# Side-chain recognition between a nanobody and an SKP1 domain protein

The target is an SKP1 component dimerisation domain-containing protein from Strongyloidea, possibly a single domain of it: MISDVEKKSPELGKRMRKVLEANCARLEGLSPAATEYSKKVIHFVTHVMCSLTLGKDLCFKEADELHEEFKKLSPEDQAALKKNNPDVEF

The starting nanobody, numbered sequentially like the target, is: EVQLVESGGGVVQPGGSLRLSCAASGSISSAFALAWYRQAPGKQRELVALIFKNGLMDSADSVKGRFTISRVNAKDTVYLQMNSLRPEDTALYYCYMLTRRNLPLTEYWGQGTLVTVSS

All structures and effects on binding here are computed predictions, not measurements.

1. For the variant with valine in place of the nanobody's Arg101, predicted affinity improves. In this CDR3 position, arginine forms a salt bridge with target Glu89, whereas valine rests against target Phe44. The nonpolar contact may help, and the neighbouring Arg100 now pairs with target Glu89, so a salt bridge survives. This candidate becomes the reference, the best design so far.

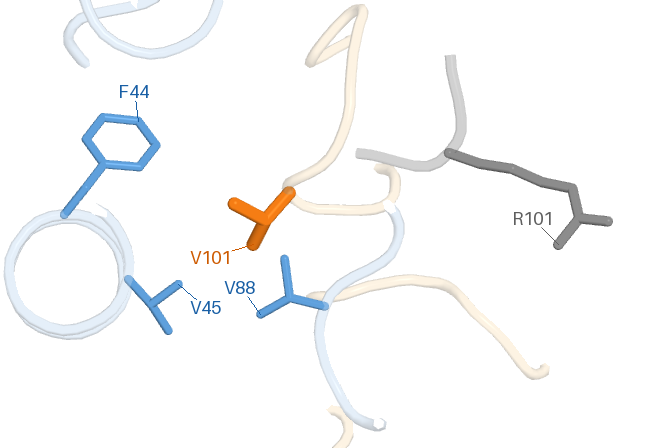
Valine (new, orange) in place of Arg101 (old, gray, overlaid on the new pose), with target Phe44, Val45 and Val88 (blue). Throughout, dashed lines are the polar contacts of just the one model drawn; the text goes by what most predictions agree on, which may be fewer bonds.

2. Phenylalanine in place of Asn54, in CDR2, seems to diminish predicted affinity sharply. Asparagine only grazes target Val19 and Met49. The candidate yields no reliable binding pose, so any explanation, such as too little room for a ring, is conjecture. The reference stands.

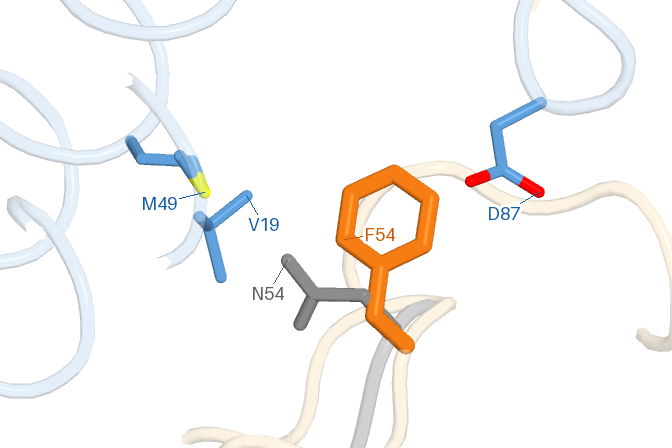
Phenylalanine in place of Asn54, overlaid on the reference pose, with target Val19, Met49 and Asp87.

3. Basically, asparagine in place of Arg100, together with aspartate in place of Leu103, pushes predicted binding far downward. The replacements remove the salt bridge to target Glu89 and put a charge where leucine lies against target Ala63 and His67. Either could be costly, but no dependable pose emerges and their effects cannot be separated. Neither is kept.

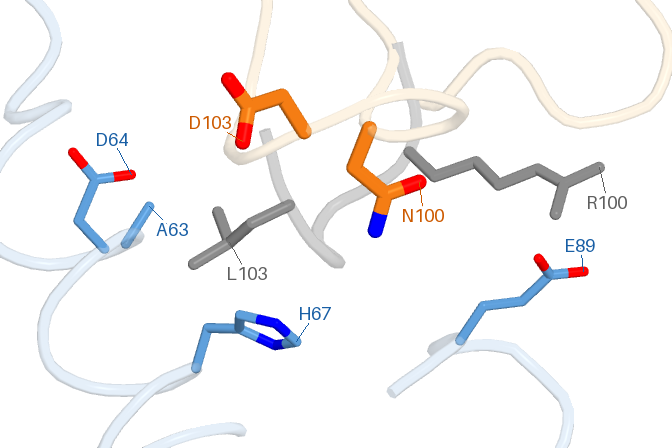
Asparagine and aspartate in place of Arg100 and Leu103, overlaid on the reference pose, with target Ala63, Asp64, His67 and Glu89.

4. All told, the variant with proline in place of Leu50 is predicted to bind the target much more weakly. This CDR2 leucine touches target Leu52, while proline makes no lasting contact, and the nanobody's Leu105 also loses target Phe60. Proline lacks a backbone amide hydrogen and may distort the strand as well as shorten the side chain's reach. Leu50 stays.

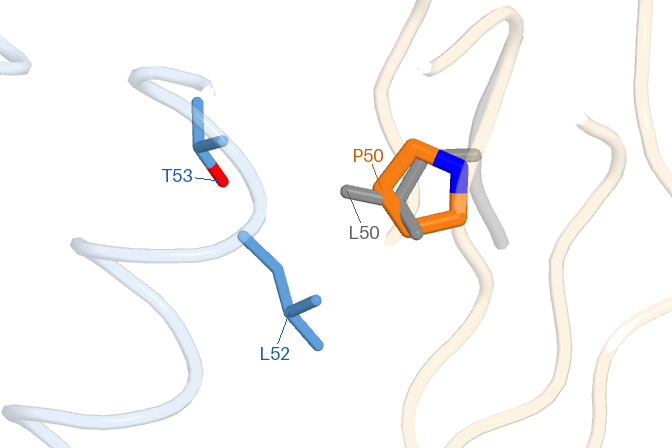
Proline in place of Leu50, with target Leu52 and Thr53.

5. For the variant with arginine in place of Phe32, in CDR1, modelled affinity declines. The ring covers Val45, Val48 and Met49 on a target helix. Arginine retains only Val45 of these and gains a salt bridge to target Glu89, apparently poor compensation for uncovering a hydrophobic patch. The reference is unchanged.

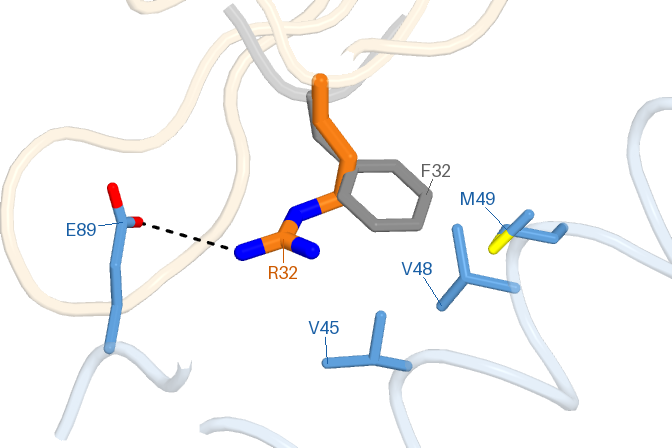
Arginine in place of Phe32, with target Val45, Val48, Met49 and Glu89.

6. Phenylalanine in place of Leu50, with leucine in place of Phe52, seems to diminish computed affinity greatly. In the reference, both CDR2 residues meet target Leu52, and the ring also meets target Met49. The swap preserves composition but gives no trustworthy pose, suggesting that shape matters here beyond hydrophobicity. It is discarded.

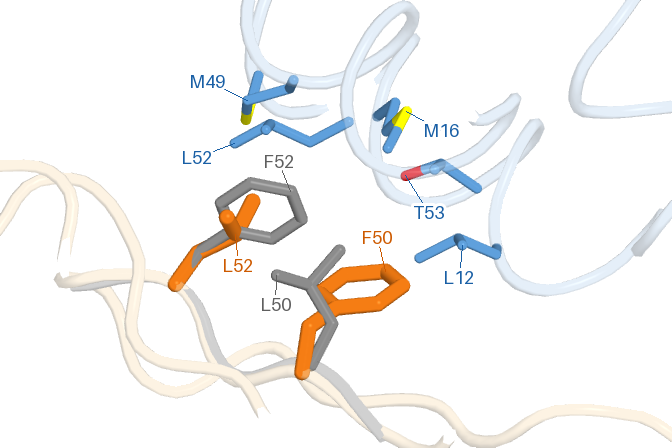
Phenylalanine and leucine in place of Leu50 and Phe52, overlaid on the reference pose, with target Leu12, Met16, Met49, Leu52 and Thr53.

7. Basically, methionine in place of Leu105 pushes predicted binding upward. Leucine at this CDR3 position contacts target Phe60 and Ala63. Methionine keeps both and adds target Phe44 and Leu58, probably because its longer, unbranched chain can bend to fit the hydrophobic hollow they form. The candidate becomes the reference, carrying Val101 and Met105.

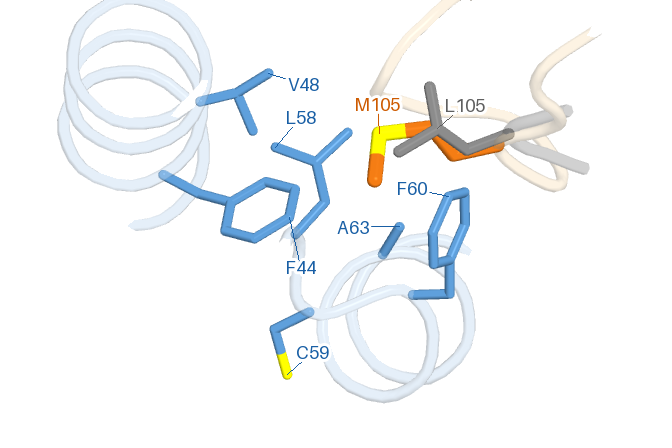
Methionine in place of Leu105, with target Phe44, Val48, Leu58, Cys59, Phe60 and Ala63.

8. All told, the variant with leucine in place of Met57 and phenylalanine in place of Asp58 is expected to bind about as well as the reference. Either residue at CDR2 position 57 merely brushes target Leu12. At position 58, the ring gives up aspartate's salt bridge to target Lys8 and lies against target Lys8, Ser9, Leu12 and Thr53. Broader packing may offset the lost charge pair. The replacements are not adopted.

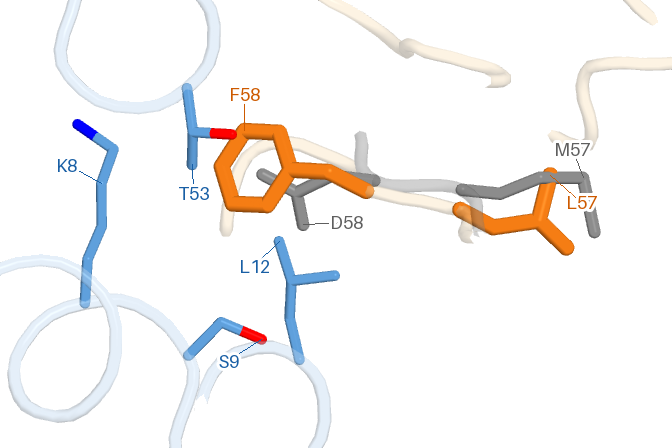
Leucine and phenylalanine in place of Met57 and Asp58, with target Lys8, Ser9, Leu12 and Thr53.

9. For the variant with isoleucine in place of Arg100 and arginine in place of Val101, predicted affinity improves. Position 101 leaves target Phe44 and Val45 and takes over the salt bridge to target Glu89. Isoleucine settles against target Val88, and both it and the nanobody's Asn102 form backbone-to-backbone hydrogen bonds with target Glu89. As in candidate 1, one arginine beside one nonpolar residue appears to suit this site, and this order may align the two loops better. Both replacements join Met105 in the new reference.

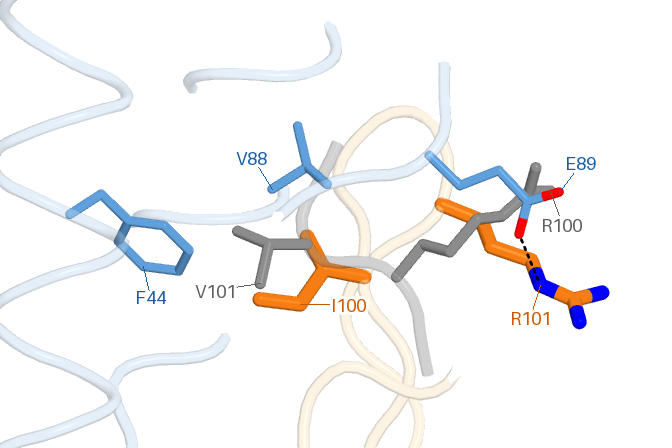
Isoleucine and arginine in place of Arg100 and Val101, the old nanobody overlaid on the new pose, with target Phe44, Val88 and Glu89.

10. Arginine in place of Tyr96, with glycine in place of Asn102, seems to diminish modelled affinity. Within CDR3, tyrosine leans on target Leu52, which arginine scarcely reaches. Glycine keeps the backbone bond to target Glu89 but loses asparagine's contacts with target His67 and Phe90, including a hydrogen bond to the histidine. Either loss could explain the decline, and neither replacement is retained.

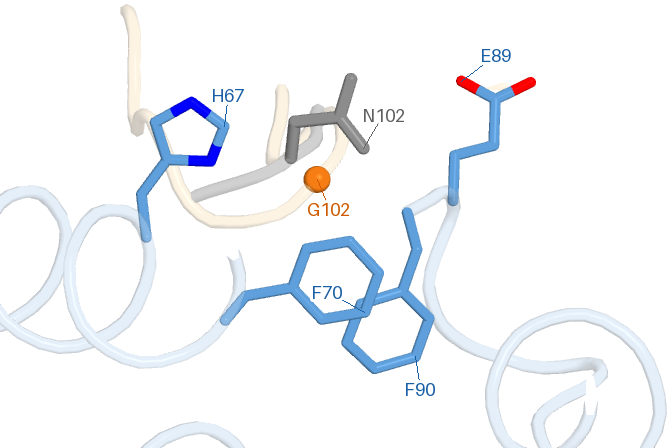
Glycine in place of Asn102, with target His67, Phe70, Glu89 and Phe90.

11. Basically, alanine in place of Ser59, with glycine in place of Met105, pushes computed binding steeply downward. The CDR2 serine has only a glancing contact with target Lys8, and alanine has no stable one. Methionine fills the space among target Phe44, Val48, Leu58, Phe60 and Ala63, whereas glycine just skims Phe60. The emptied hollow is the likelier cause, though the pairing prevents proof. The reference holds.

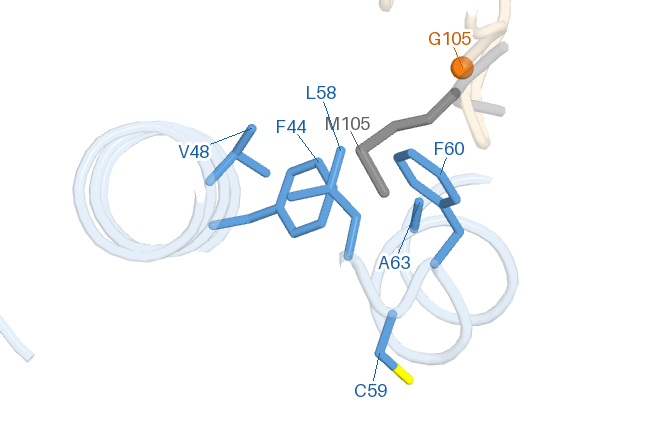
Glycine in place of Met105, with target Phe44, Val48, Leu58, Cys59, Phe60 and Ala63.

12. All told, the variant with tyrosine in place of Leu103 is predicted to bind the target little differently. Leucine touches target Phe44, Leu66, His67 and Val88, while tyrosine lies against target Asp64 and His67. The nanobody's Ile100 trades its contact with target Val88 and its backbone bond for packing on target Val48 and Phe90. Gains and losses seem to balance, and Leu103 remains.

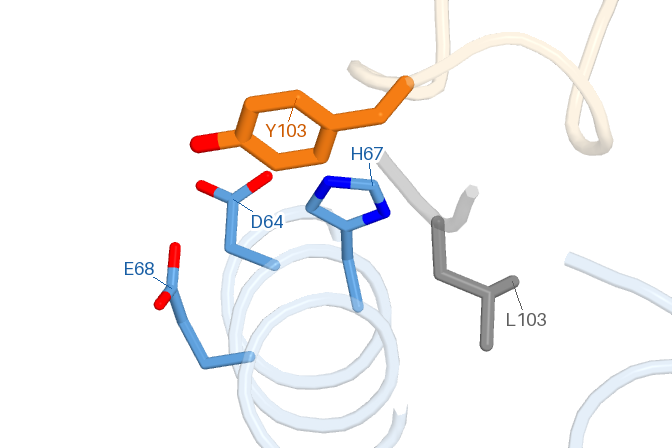
Tyrosine in place of Leu103, the old nanobody overlaid on the new pose, with target Asp64, His67 and Glu68.

13. For the variant with glycine in place of Phe32, expected affinity declines markedly. The ring spans target Val45, Val48, Met49 and, in this reference, Asp87, but glycine retains only a faint touch on Met49. The nanobody's Phe52 also slips off target Leu52, suggesting that the CDR1 ring helps seat its neighbours. Phe32 is kept.

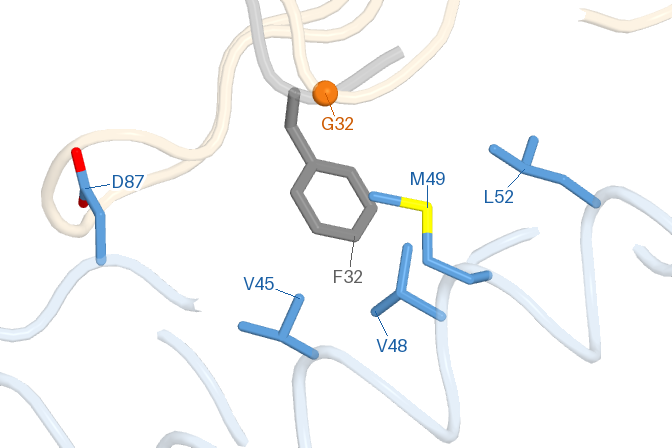
Glycine in place of Phe32, with target Val45, Val48, Met49, Leu52 and Asp87.

14. Tyrosine in place of Phe52 seems to diminish predicted affinity. The ring still contacts target Met49 and Leu52, and its hydroxyl adds hydrogen bonds to target Thr53 and the backbone of Met49. The contacts alone do not explain the decline, though the bonds may fail to repay the cost of stripping water from the hydroxyl. The candidate is set aside.

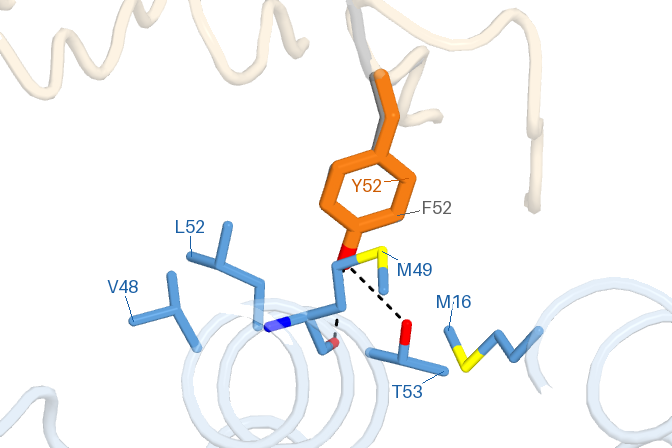
Tyrosine in place of Phe52, with target Met16, Val48, Met49, Leu52 and Thr53.

15. Basically, arginine in place of Phe32, now on the current reference, pushes modelled binding far downward. Arginine again keeps target Val45 and loses Val48 and Met49, this time hydrogen bonding to the backbone of target Asp87. The nanobody's Ile100 also loses its hold on target Val88 and Glu89. A polar bond once more seems no substitute for the ring, which stays.

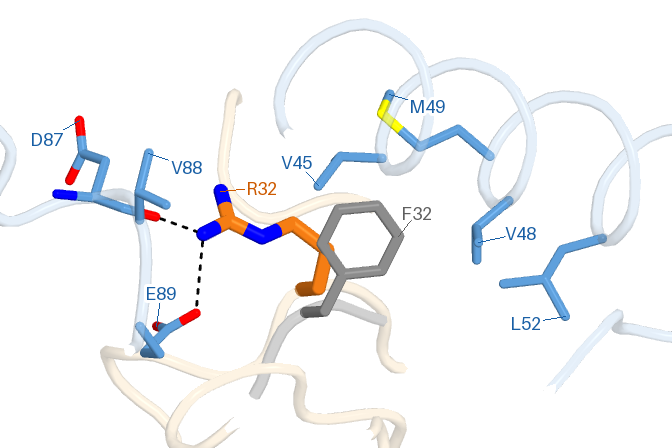
Arginine in place of Phe32, with target Val45, Val48, Met49, Leu52, Asp87, Val88 and Glu89.

16. All told, the variant with phenylalanine in place of Glu107 is predicted to bind far more weakly. Both side chains at this CDR3 position contact target Phe60, so the ring gains no new partner. Elsewhere, the nanobody's Ile100 loses target Val88 and its backbone bond to Glu89, which may indicate a displaced loop. Glu107 is retained.

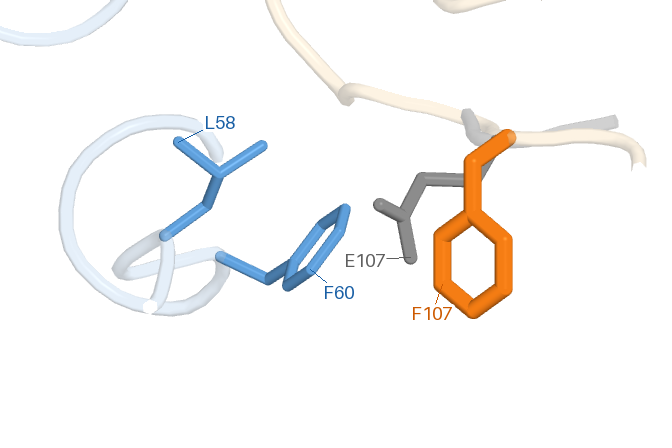
Phenylalanine in place of Glu107, with target Leu58 and Phe60.

17. For the variant with tyrosine in place of Leu98, in CDR3, computed affinity declines steeply. Leucine touches only target Leu58, while tyrosine also reaches target Val48, Leu52 and Phe60. The extra contacts do not account for the result, but crowding or a hydroxyl buried among nonpolar groups might. The reference stands.

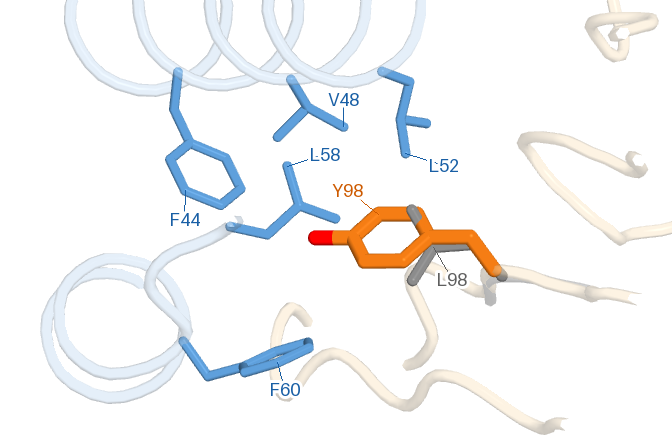
Tyrosine in place of Leu98, with target Phe44, Val48, Leu52, Leu58 and Phe60.

18. Leucine in place of Glu107 seems to diminish predicted affinity. Contact with target Phe60 persists, leaving no evident cause at the interface. Since phenylalanine also fares worse here, glutamate may be useful for its exposure to water or for supporting the loop. The replacement is not kept.

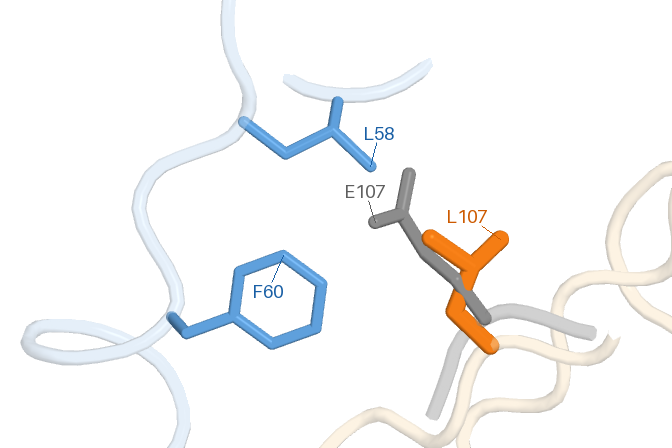
Leucine in place of Glu107, with target Leu58 and Phe60.

The best design overall is candidate 9, which has a confidently modelled interface and is predicted to bind far better than the starting nanobody. With Arg101 restored, it differs from the start only by isoleucine in place of Arg100 and methionine in place of Leu105.

Its sequence is: EVQLVESGGGVVQPGGSLRLSCAASGSISSAFALAWYRQAPGKQRELVALIFKNGLMDSADSVKGRFTISRVNAKDTVYLQMNSLRPEDTALYYCYMLTIRNLPMTEYWGQGTLVTVSS

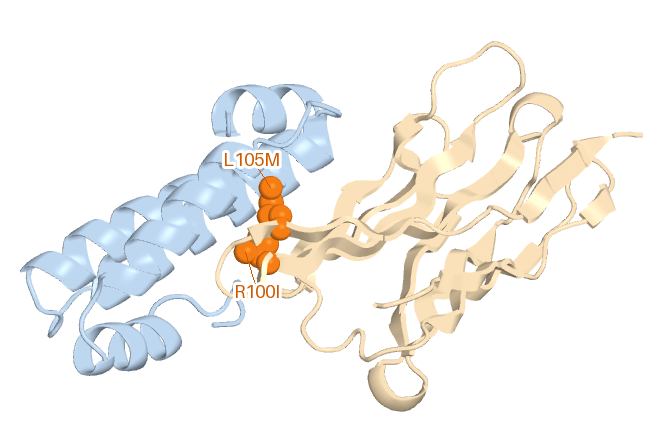
The final complex, with the target pale blue, the nanobody pale orange and the side chains that differ from the start as orange spheres.

The predictions favor a binder that covers the target's hydrophobic face with closely fitted side chains. Nanobody position 32 calls for phenylalanine over target Val45, Val48 and Met49. Position 105 does best with flexible methionine among target Phe44, Leu58, Phe60 and Ala63. The nanobody's Leu50 and Phe52 suit target Leu52, and its Leu98 suits target Leu58. Along the target loop at Val88 and Glu89, the preferred arrangement is isoleucine at 100 and arginine at 101, with Asn102 adding backbone pairing. Nanobody positions 57 and 58, changed together, appear tolerant, and 103 accepts tyrosine.

The predictions disfavor glycine or charge at the main hydrophobic contacts, proline at nanobody position 50, phenylalanine at 54, tyrosine at 52 or 98, and nonpolar replacements for Glu107. On this target, an added contact or hydrogen bond is no guarantee of stronger predicted binding.